The starting design is a 64-residue minibinder, two helices joined by a long loop, modelled with both helices and the loop against the strands and neighbouring loops of its target, a DUF1653 domain-containing protein from Lachnospiraceae. All structures and binding effects described here are computed predictions, not measurements.

Target sequence: MHMEHHIPQKGECYRHFKGNRYQVLAVASHSETAQQLVVYEGLYGEHPVYARPLEQFMSRVDREKYPDTAQEFRFQLEGEDGDPIGEERSLIMEFLDLDTKEEKVEFLQRERMNMTEDFLSAAAMSLDYVENSEDLDLRYEGLMHYLKTLIRFENRRGR

Starting binder sequence: GDLDEDELEMLRPLFEQAFAAILESGAKPKIEFDEDEDDFSKKVLEAFKKFVEKRLKEREKKKS

The two are predicted to dock like this:
Amino acid sequence: MHMEHHIPQKGECYRHFKGNRYQVLAVASHSETAQQLVVYEGLYGEHPVYARPLEQFMSRVDREKYPDTAQEFRFQLEGEDGDPIGEERSLIMEFLDLDTKEEKVEFLQRERMNMTEDFLSAAAMSLDYVENSEDLDLRYEGLMHYLKTLIRFENRRGR
Amino acid sequence: GDLDEDELEMLRPLFEQAFAAILESGAKPKIEFDEDEDDFSKKVLEAFKKFVEKRLKEREKKKS
Repeated sequence: MHMEHHIPQKGECYRHFKGNRYQVLAVASHSETAQQLVVYEGLYGEHPVYARPLEQFMSRVDREKYPDTAQEFRFQLEGEDGDPIGEERSLIMEFLDLDTKEEKVEFLQRERMNMTEDFLSAAAMSLDYVENSEDLDLRYEGLMHYLKTLIRFENRRGR
Repeated sequence: GDLDEDELEMLRPLFEQAFAAILESGAKPKIEFDEDEDDFSKKVLEAFKKFVEKRLKEREKKKS
């Protein structure tokens, strides 16, 4: 197994090799030069904000200065609390592209482990479903029940 | 900072985007340095710190 270097995105959490954790607030981009600046905040103290060029953010630990560091990159992506925004949008695009409500039910069952607040809100809006809970599991079950109810009404009409 | 004027002009749109993102997030704009940064990154961060400080002072003067 090898690790590929990931390009930072808003909302991702990283561990700096000295131990502190940070969350990306934004990546600023220059339209003509492709230069980028990563803006991030410390998840400690008063949440200080930092900025640095993208290439420096993605750089390796200087092994001559820090020979005992196990971490290869200065900032290592952590998957515990950060969900990539791109993956979340990809799931909603797949859901919206499905032709039938039966396919949408099957999608929701298949992707249950990947359900997020943002996905469920977008999916509910697409179906004109008004959510009535803040609990993620209850929101999923409510959406699923609503879809299955719509399918039953349609099947009753289409003998 | 020792960035020349061409380099600063190139960076200004990035600094505007970064500052706007900090304000929208509600985060405290406190720019800090890491001692093991390369020379170019240090110059960029110093310039950004000065940019942020200038903008914050301007916002304080507009209070009435």

On the binder's first helix, Met10, Leu14, Phe15 and Gln17 cover the target stretch from Ala28 to Leu37, and Ile22 meets target Val39 and Val49. In the binder's loop, Lys30 makes a backbone hydrogen bond with target Val49, while Asp36 and Glu37 form salt bridges with target Arg74 and Arg52, respectively. On the second helix, Val44 rests on target Pro53, and Leu45 and Phe48 on target Ala51. Each step edits the template, meaning the best design so far.

## Step 1: Positions 18 and 32

Problem: How is the thermodynamic favourability of binding affected by A18G+E32H?

Solution: It is predicted to go up, and both edits enter the template. In the loop, Glu32 lies against target Tyr50; His32 reaches Pro48 as well and takes over from binder Lys30 the backbone hydrogen bond to target Val49. Position 18, in the first helix, only grazes the target as either alanine or glycine. Binder Phe48 also gains contact with target Val39. The binder may be settling more snugly, though neither edit can be credited alone.

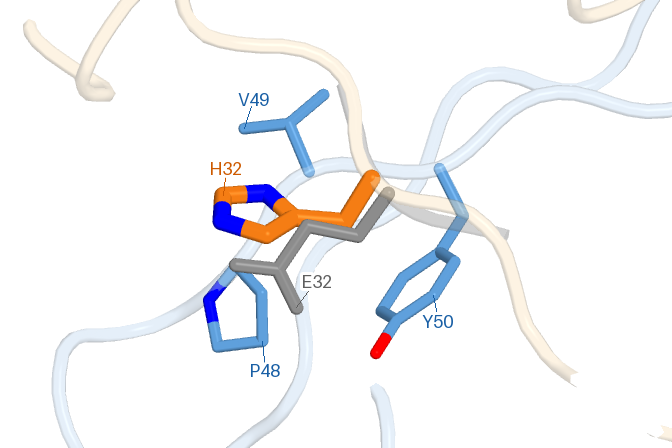
E32H beside target Pro48, Val49 and Tyr50, with the old binder laid onto the new pose, the old side chain gray, the new one orange and target residues blue. Throughout, dashed lines are the polar contacts of just the one model drawn; the text follows the consensus of the predictions, so the two can differ.

## Step 2: Position 48

Problem: Does F48I give this binder better affinity for the target than the template has?

Solution: No, predicted affinity is far poorer, and the template stands. Phe48, in the second helix, covers target Val39 and Ala51. The isoleucine variant cannot be placed reliably, so its contacts are unknown. A shorter, branched side chain plausibly fails to span this hydrophobic patch.

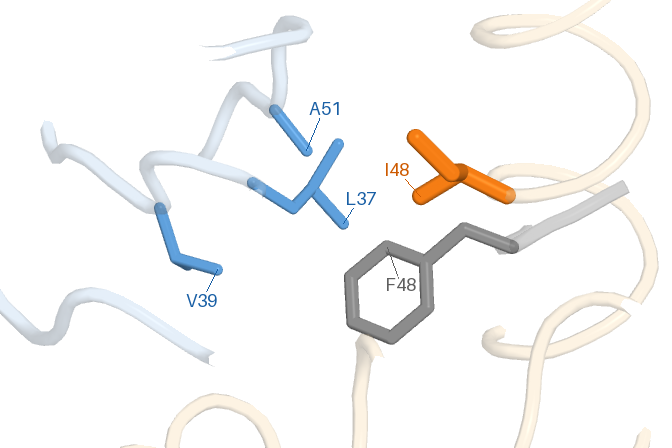
F48I with target Leu37, Val39 and Ala51.

## Step 3: Positions 32 and 37

Problem: Indicate whether H32V+E37R raises, lowers, or preserves binding to the target.

Solution: It lowers predicted binding sharply, and neither edit is kept. In the template's loop, His32 engages target Pro48, Val49 and Tyr50, and Glu37 forms a salt bridge with target Arg52. No dependable bound structure emerges for the variant. Arginine may repel Arg52, and valine may cover less surface than histidine, but the two effects cannot be separated.

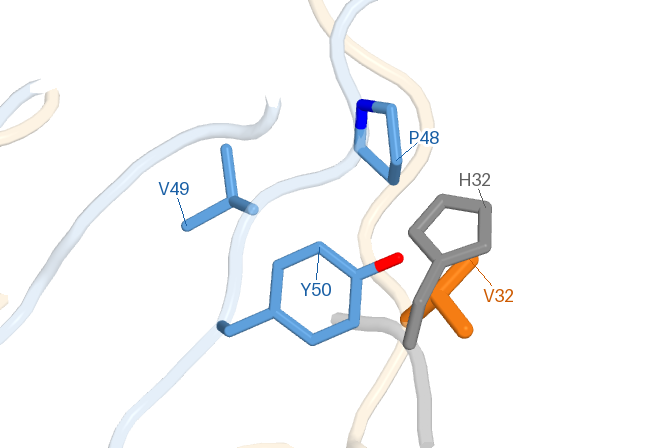
H32V with target Pro48, Val49 and Tyr50.

## Step 4: Positions 10 and 40

Problem: What happens to the favourability of binding with M10T+F40L?

Solution: It goes up in the prediction, so both edits are carried forward. In the first helix, Met10 presses on target Thr33 and Gln35, whereas Thr10 only brushes them and His30. In the second helix, Leu40 keeps the contact Phe40 makes with target Pro53, and Leu45 gains one with target Tyr50. Smaller side chains may ease the fit, but the contacts offer no clear explanation.

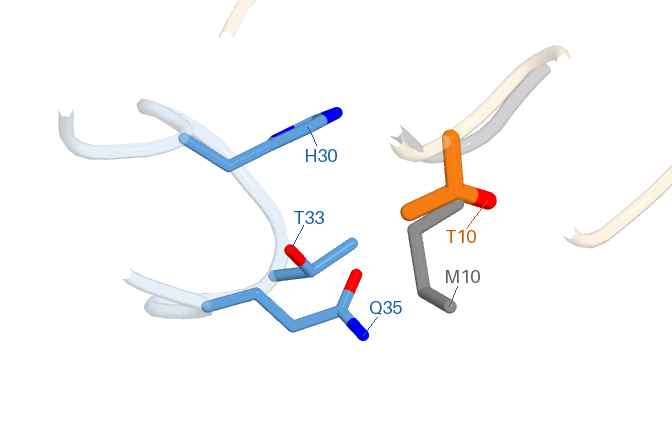
M10T with target His30, Thr33 and Gln35.

## Step 5: Position 11

Problem: Does L11W give better affinity than the template has?

Solution: Yes, predicted affinity is better, and Trp11 joins the template. Leu11, in the first helix, has no consistent contact with the target, while tryptophan reaches target Gln35, Leu37 and Pro53. Binder Thr10 also gains a hydrogen bond to Gln35. The broad ring probably buries enough surface to outweigh the contacts lost between binder Asp36, Glu37 and Leu45 and target Lys18, Arg52 and Tyr50, respectively.

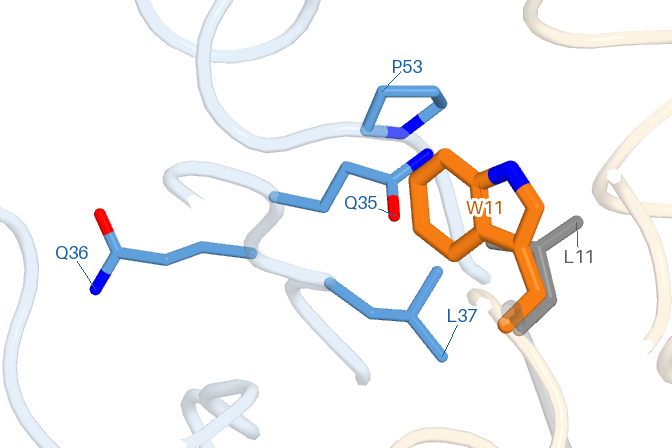
L11W with target Gln35, Gln36, Leu37 and Pro53.

## Step 6: Position 33

Problem: Indicate whether F33I raises, lowers, or preserves binding.

Solution: It raises computed binding, and Ile33 is kept. This loop position only skims target Tyr50 with either side chain, and binder Thr10 trades its hydrogen bond to target Gln35 for simple packing. These small shifts do not explain the gain.

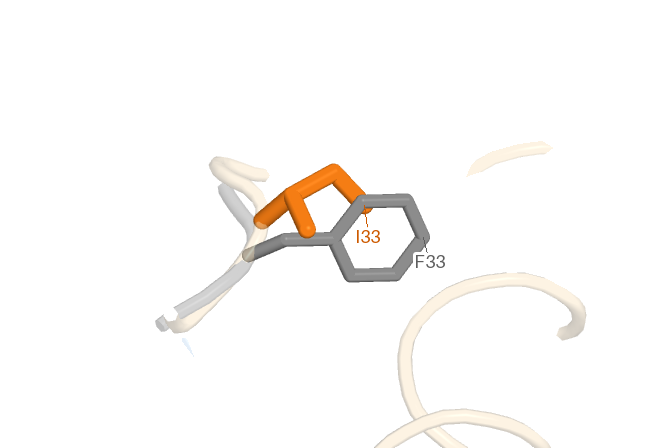
F33I, with no target residue near enough to be drawn.

## Step 7: Positions 28 and 42

Problem: How does K28R+K42R affect the thermodynamic favourability of binding?

Solution: It is predicted to be essentially unaffected, so the template stays. Arginine at loop position 28 preserves lysine's salt bridge to target Glu46, and position 42, in the second helix, has no lasting target contact either way. Both edits conserve positive charge, which probably explains the similar result.

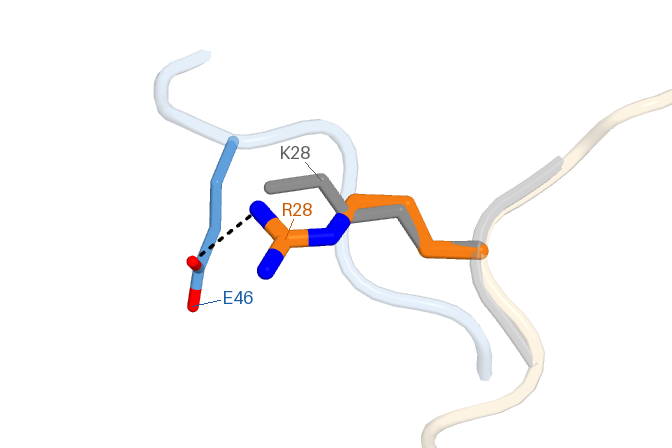
K28R with target Glu46.

## Step 8: Positions 21 and 33

Problem: Does A21T+I33F improve on the template's affinity?

Solution: No, modelled affinity is far poorer, and both edits are dropped. Ala21, in the first helix, lightly touches target Leu25 and Ala26, while Thr21 sits more firmly on Ala26. Loop position 33 remains at the edge of target Tyr50. Restoring Phe33 reverses step 6 and likely accounts for part of the loss. Threonine, branched and less suited to helices than alanine, may add to it.

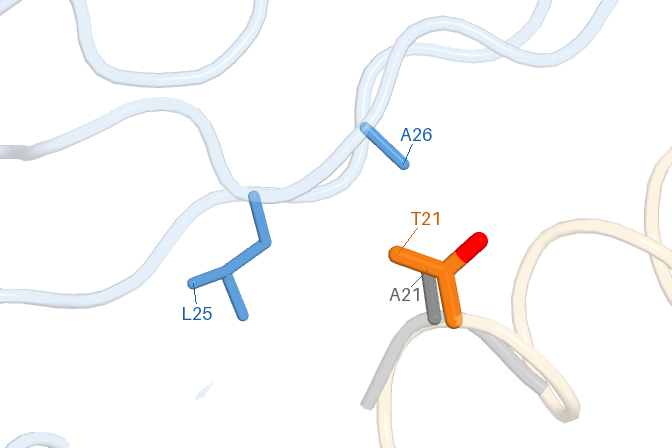
A21T with target Leu25 and Ala26.

## Step 9: Position 14

Problem: Indicate whether L14P raises, lowers, or preserves binding.

Solution: It lowers predicted binding, so Leu14 stays. From the first helix, leucine contacts target Ala28, Ser29, His30, Gln35, Gln36 and Leu37; proline retains only Ala28 and Gln35. The salt bridge between binder Asp34 and target Arg52 also disappears. Proline probably underfills the site and, lacking a backbone amide hydrogen, may disturb the helix.

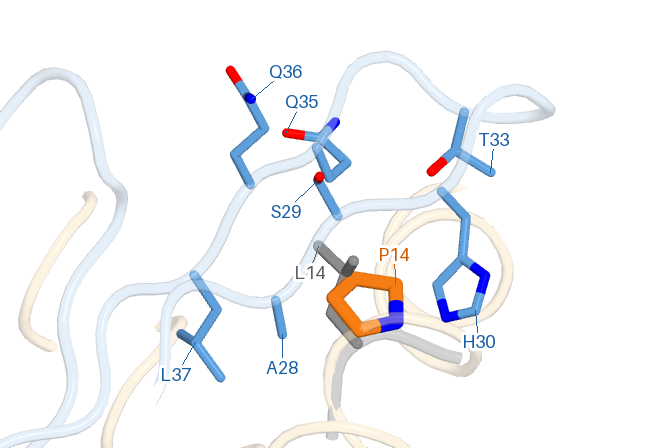
L14P with target residues including Ala28, His30, Gln35 and Leu37.

## Step 10: Position 48

Problem: How is the favourability of binding affected by F48Y?

Solution: It is computed to go down, and the template keeps Phe48. Tyrosine at this second-helix position still meets target Ala51 but loses Val39. Its hydroxyl group may be awkward to bury against nonpolar side chains, displacing the ring. Together with step 2, this suggests that both shape and hydrophobicity matter here.

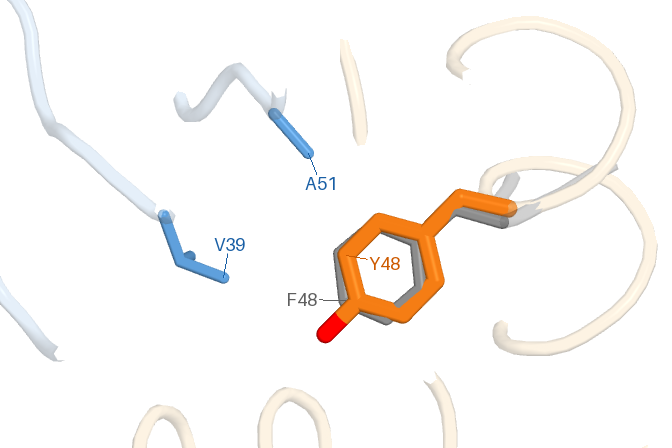
F48Y with target Val39 and Ala51.

## Step 11: Positions 33 and 37

Problem: Does I33L+E37L give better affinity than the template has?

Solution: No, predicted affinity is about equal, and the template is unchanged. In the loop, Leu33 loses the faint contact Ile33 has with target Tyr50. Glu37 has no stable target partner in this template, whereas binder Leu37 leans on target Arg52. Binder Ser41 also gains contact with target Pro53 and Gln56. Added contacts need not bring a net gain.

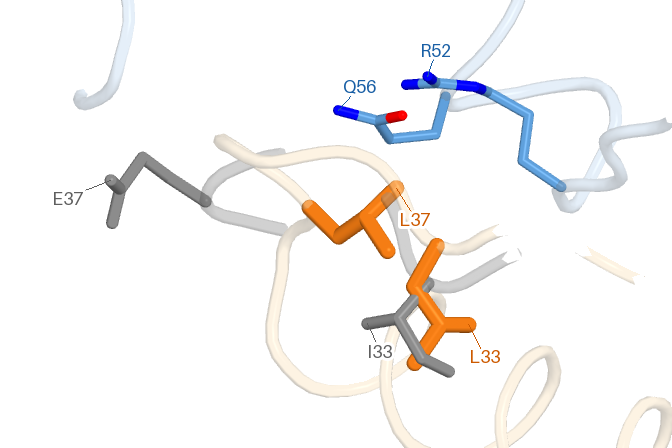
I33L+E37L with target Arg52 and Gln56, the old binder laid onto the new pose.

## Step 12: Positions 28 and 49

Problem: Indicate whether K28R+K49R raises, lowers, or preserves binding.

Solution: It roughly preserves modelled binding, and neither edit is adopted. In the loop, Arg28 keeps the salt bridge to target Glu46 and adds some packing against it. Binder position 49, in the second helix, makes no regular target contact before or after. As in step 7, either positive side chain seems to serve opposite Glu46.

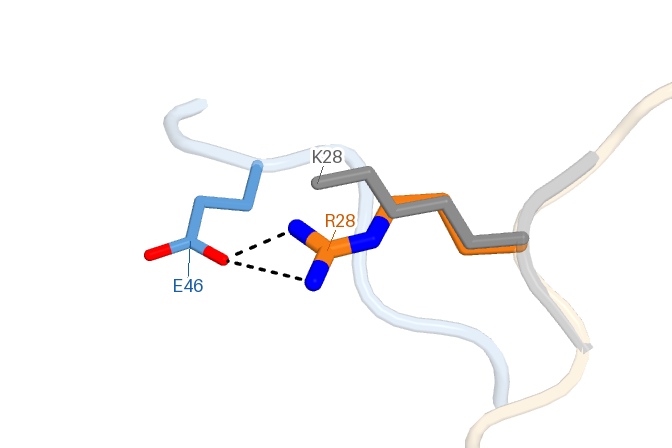
K28R beside target Glu46.

## Step 13: Position 34

Problem: What does D34V do to the thermodynamic favourability of binding?

Solution: The prediction leaves it about the same, so Asp34 remains. This loop aspartate lies against target Tyr50 and forms a salt bridge with target Arg52; valine keeps only the Tyr50 contact. The bridge may be worth little overall, since charged groups must shed water to pair.

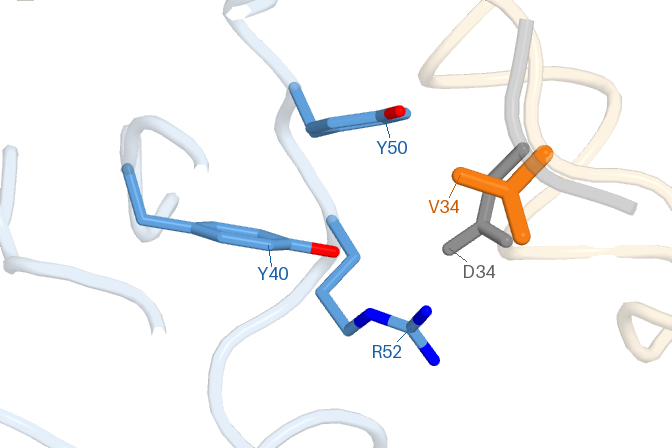
D34V with target Tyr40, Tyr50 and Arg52.

## Step 14: Positions 31 and 44

Problem: Does I31W+V44M improve on the template's affinity?

Solution: No, computed affinity is far poorer, and the template stands. Trp31 in the loop touches target Val49, as Ile31 does. Met44 in the second helix adds target Leu37 to valine's contact with Pro53. The backbone hydrogen bond to target Val49 moves from binder His32 to Lys30, which also takes over the Glu46 salt bridge from binder Lys28. Extra bulk at one or both sites may push the loop out of position.

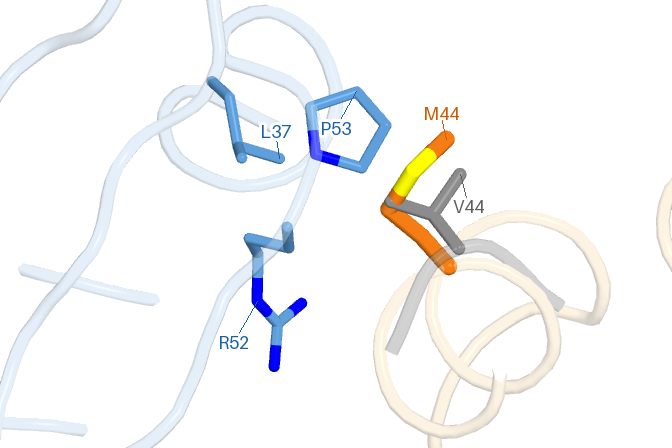
V44M with target Leu37, Arg52 and Pro53.

## Step 15: Position 32

Problem: Indicate whether H32K raises, lowers, or preserves binding.

Solution: It is expected to preserve binding, more or less, and His32 stays. Lysine reproduces histidine's contacts with target Pro48 and Tyr50 and its backbone hydrogen bond to Val49, to which binder Lys30 now bonds too. A ring therefore seems unnecessary at this loop position.

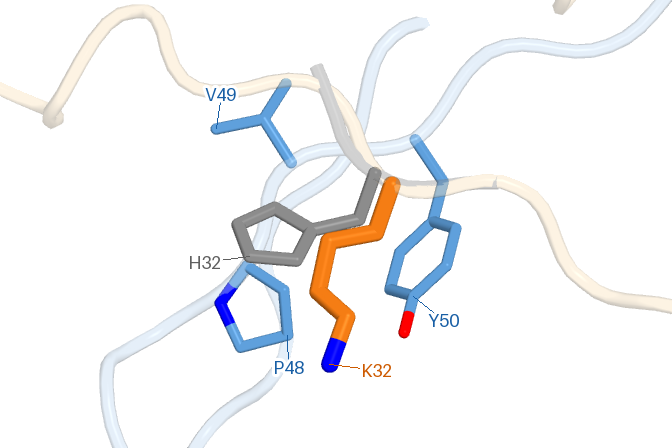
H32K with target Pro48, Val49 and Tyr50.

## Step 16: Positions 14 and 37

Problem: How is the favourability of binding affected by L14Y+E37W?

Solution: It is predicted to fall steeply, and neither edit is kept. In the first helix, Tyr14 retains leucine's contacts and adds hydrogen bonds to target Thr33 and the backbone of Gln35. In the loop, Trp37 rests on target Arg52, where Glu37 has no steady hold. However, binder Thr10 loses its packing on Gln35, and binder Lys28 its salt bridge to target Glu46. The larger rings may strain the fit, but the contacts do not explain so large a loss.

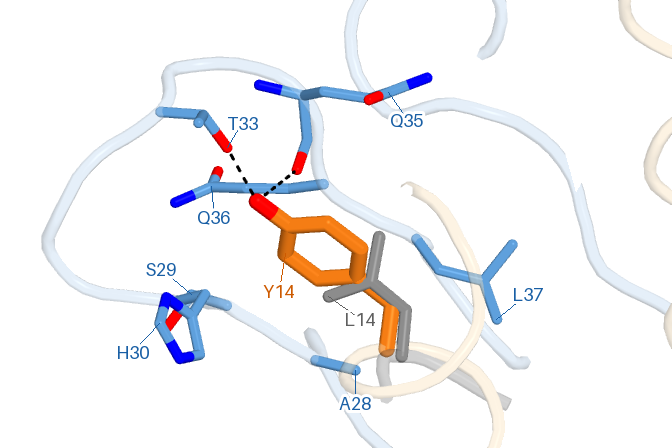
L14Y with target residues including Ala28, His30, Thr33, Gln35 and Leu37.

## What the target wants

The overall best design is the template from step 6, carrying M10T+L11W+A18G+E32H+F33I+F40L. It is predicted to bind far better than the starting design, and its interface is modelled with confidence.

Final binder sequence: GDLDEDELETWRPLFEQGFAAILESGAKPKIHIDEDEDDLSKKVLEAFKKFVEKRLKEREKKKS

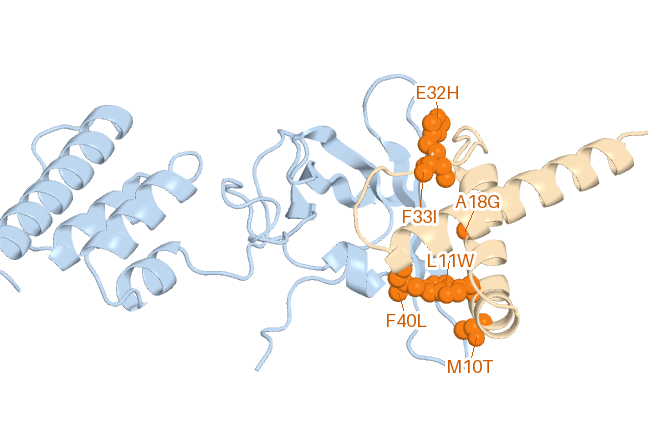
The whole final complex, with the target pale blue, the binder pale orange and side chains that differ from the start shown as orange spheres.

The predictions favour well-fitted hydrophobic cover over the target's strands. On the binder's helices, that means a broad tryptophan at 11 over target Gln35, Leu37 and Pro53, leucine at 14 among target Ala28, His30 and Leu37, and phenylalanine at 48 over target Val39 and Ala51. Binder Phe15, Ile22, Leu40, Val44 and Leu45 complete this face.

In the binder's loop, they favour histidine or lysine at 32, lying on target Pro48 and Tyr50 with a backbone bond to Val49, and isoleucine over phenylalanine at 33. Lysine or arginine at 28 suits target Glu46, while the salt bridge from binder Asp34 appears dispensable.

They disfavour proline at binder position 14 and isoleucine or tyrosine at 48. Paired edits also suggest, less certainly, avoiding threonine at 21, valine at 32, a positive charge facing target Arg52, and much bulkier side chains at 14, 31, 37 or 44.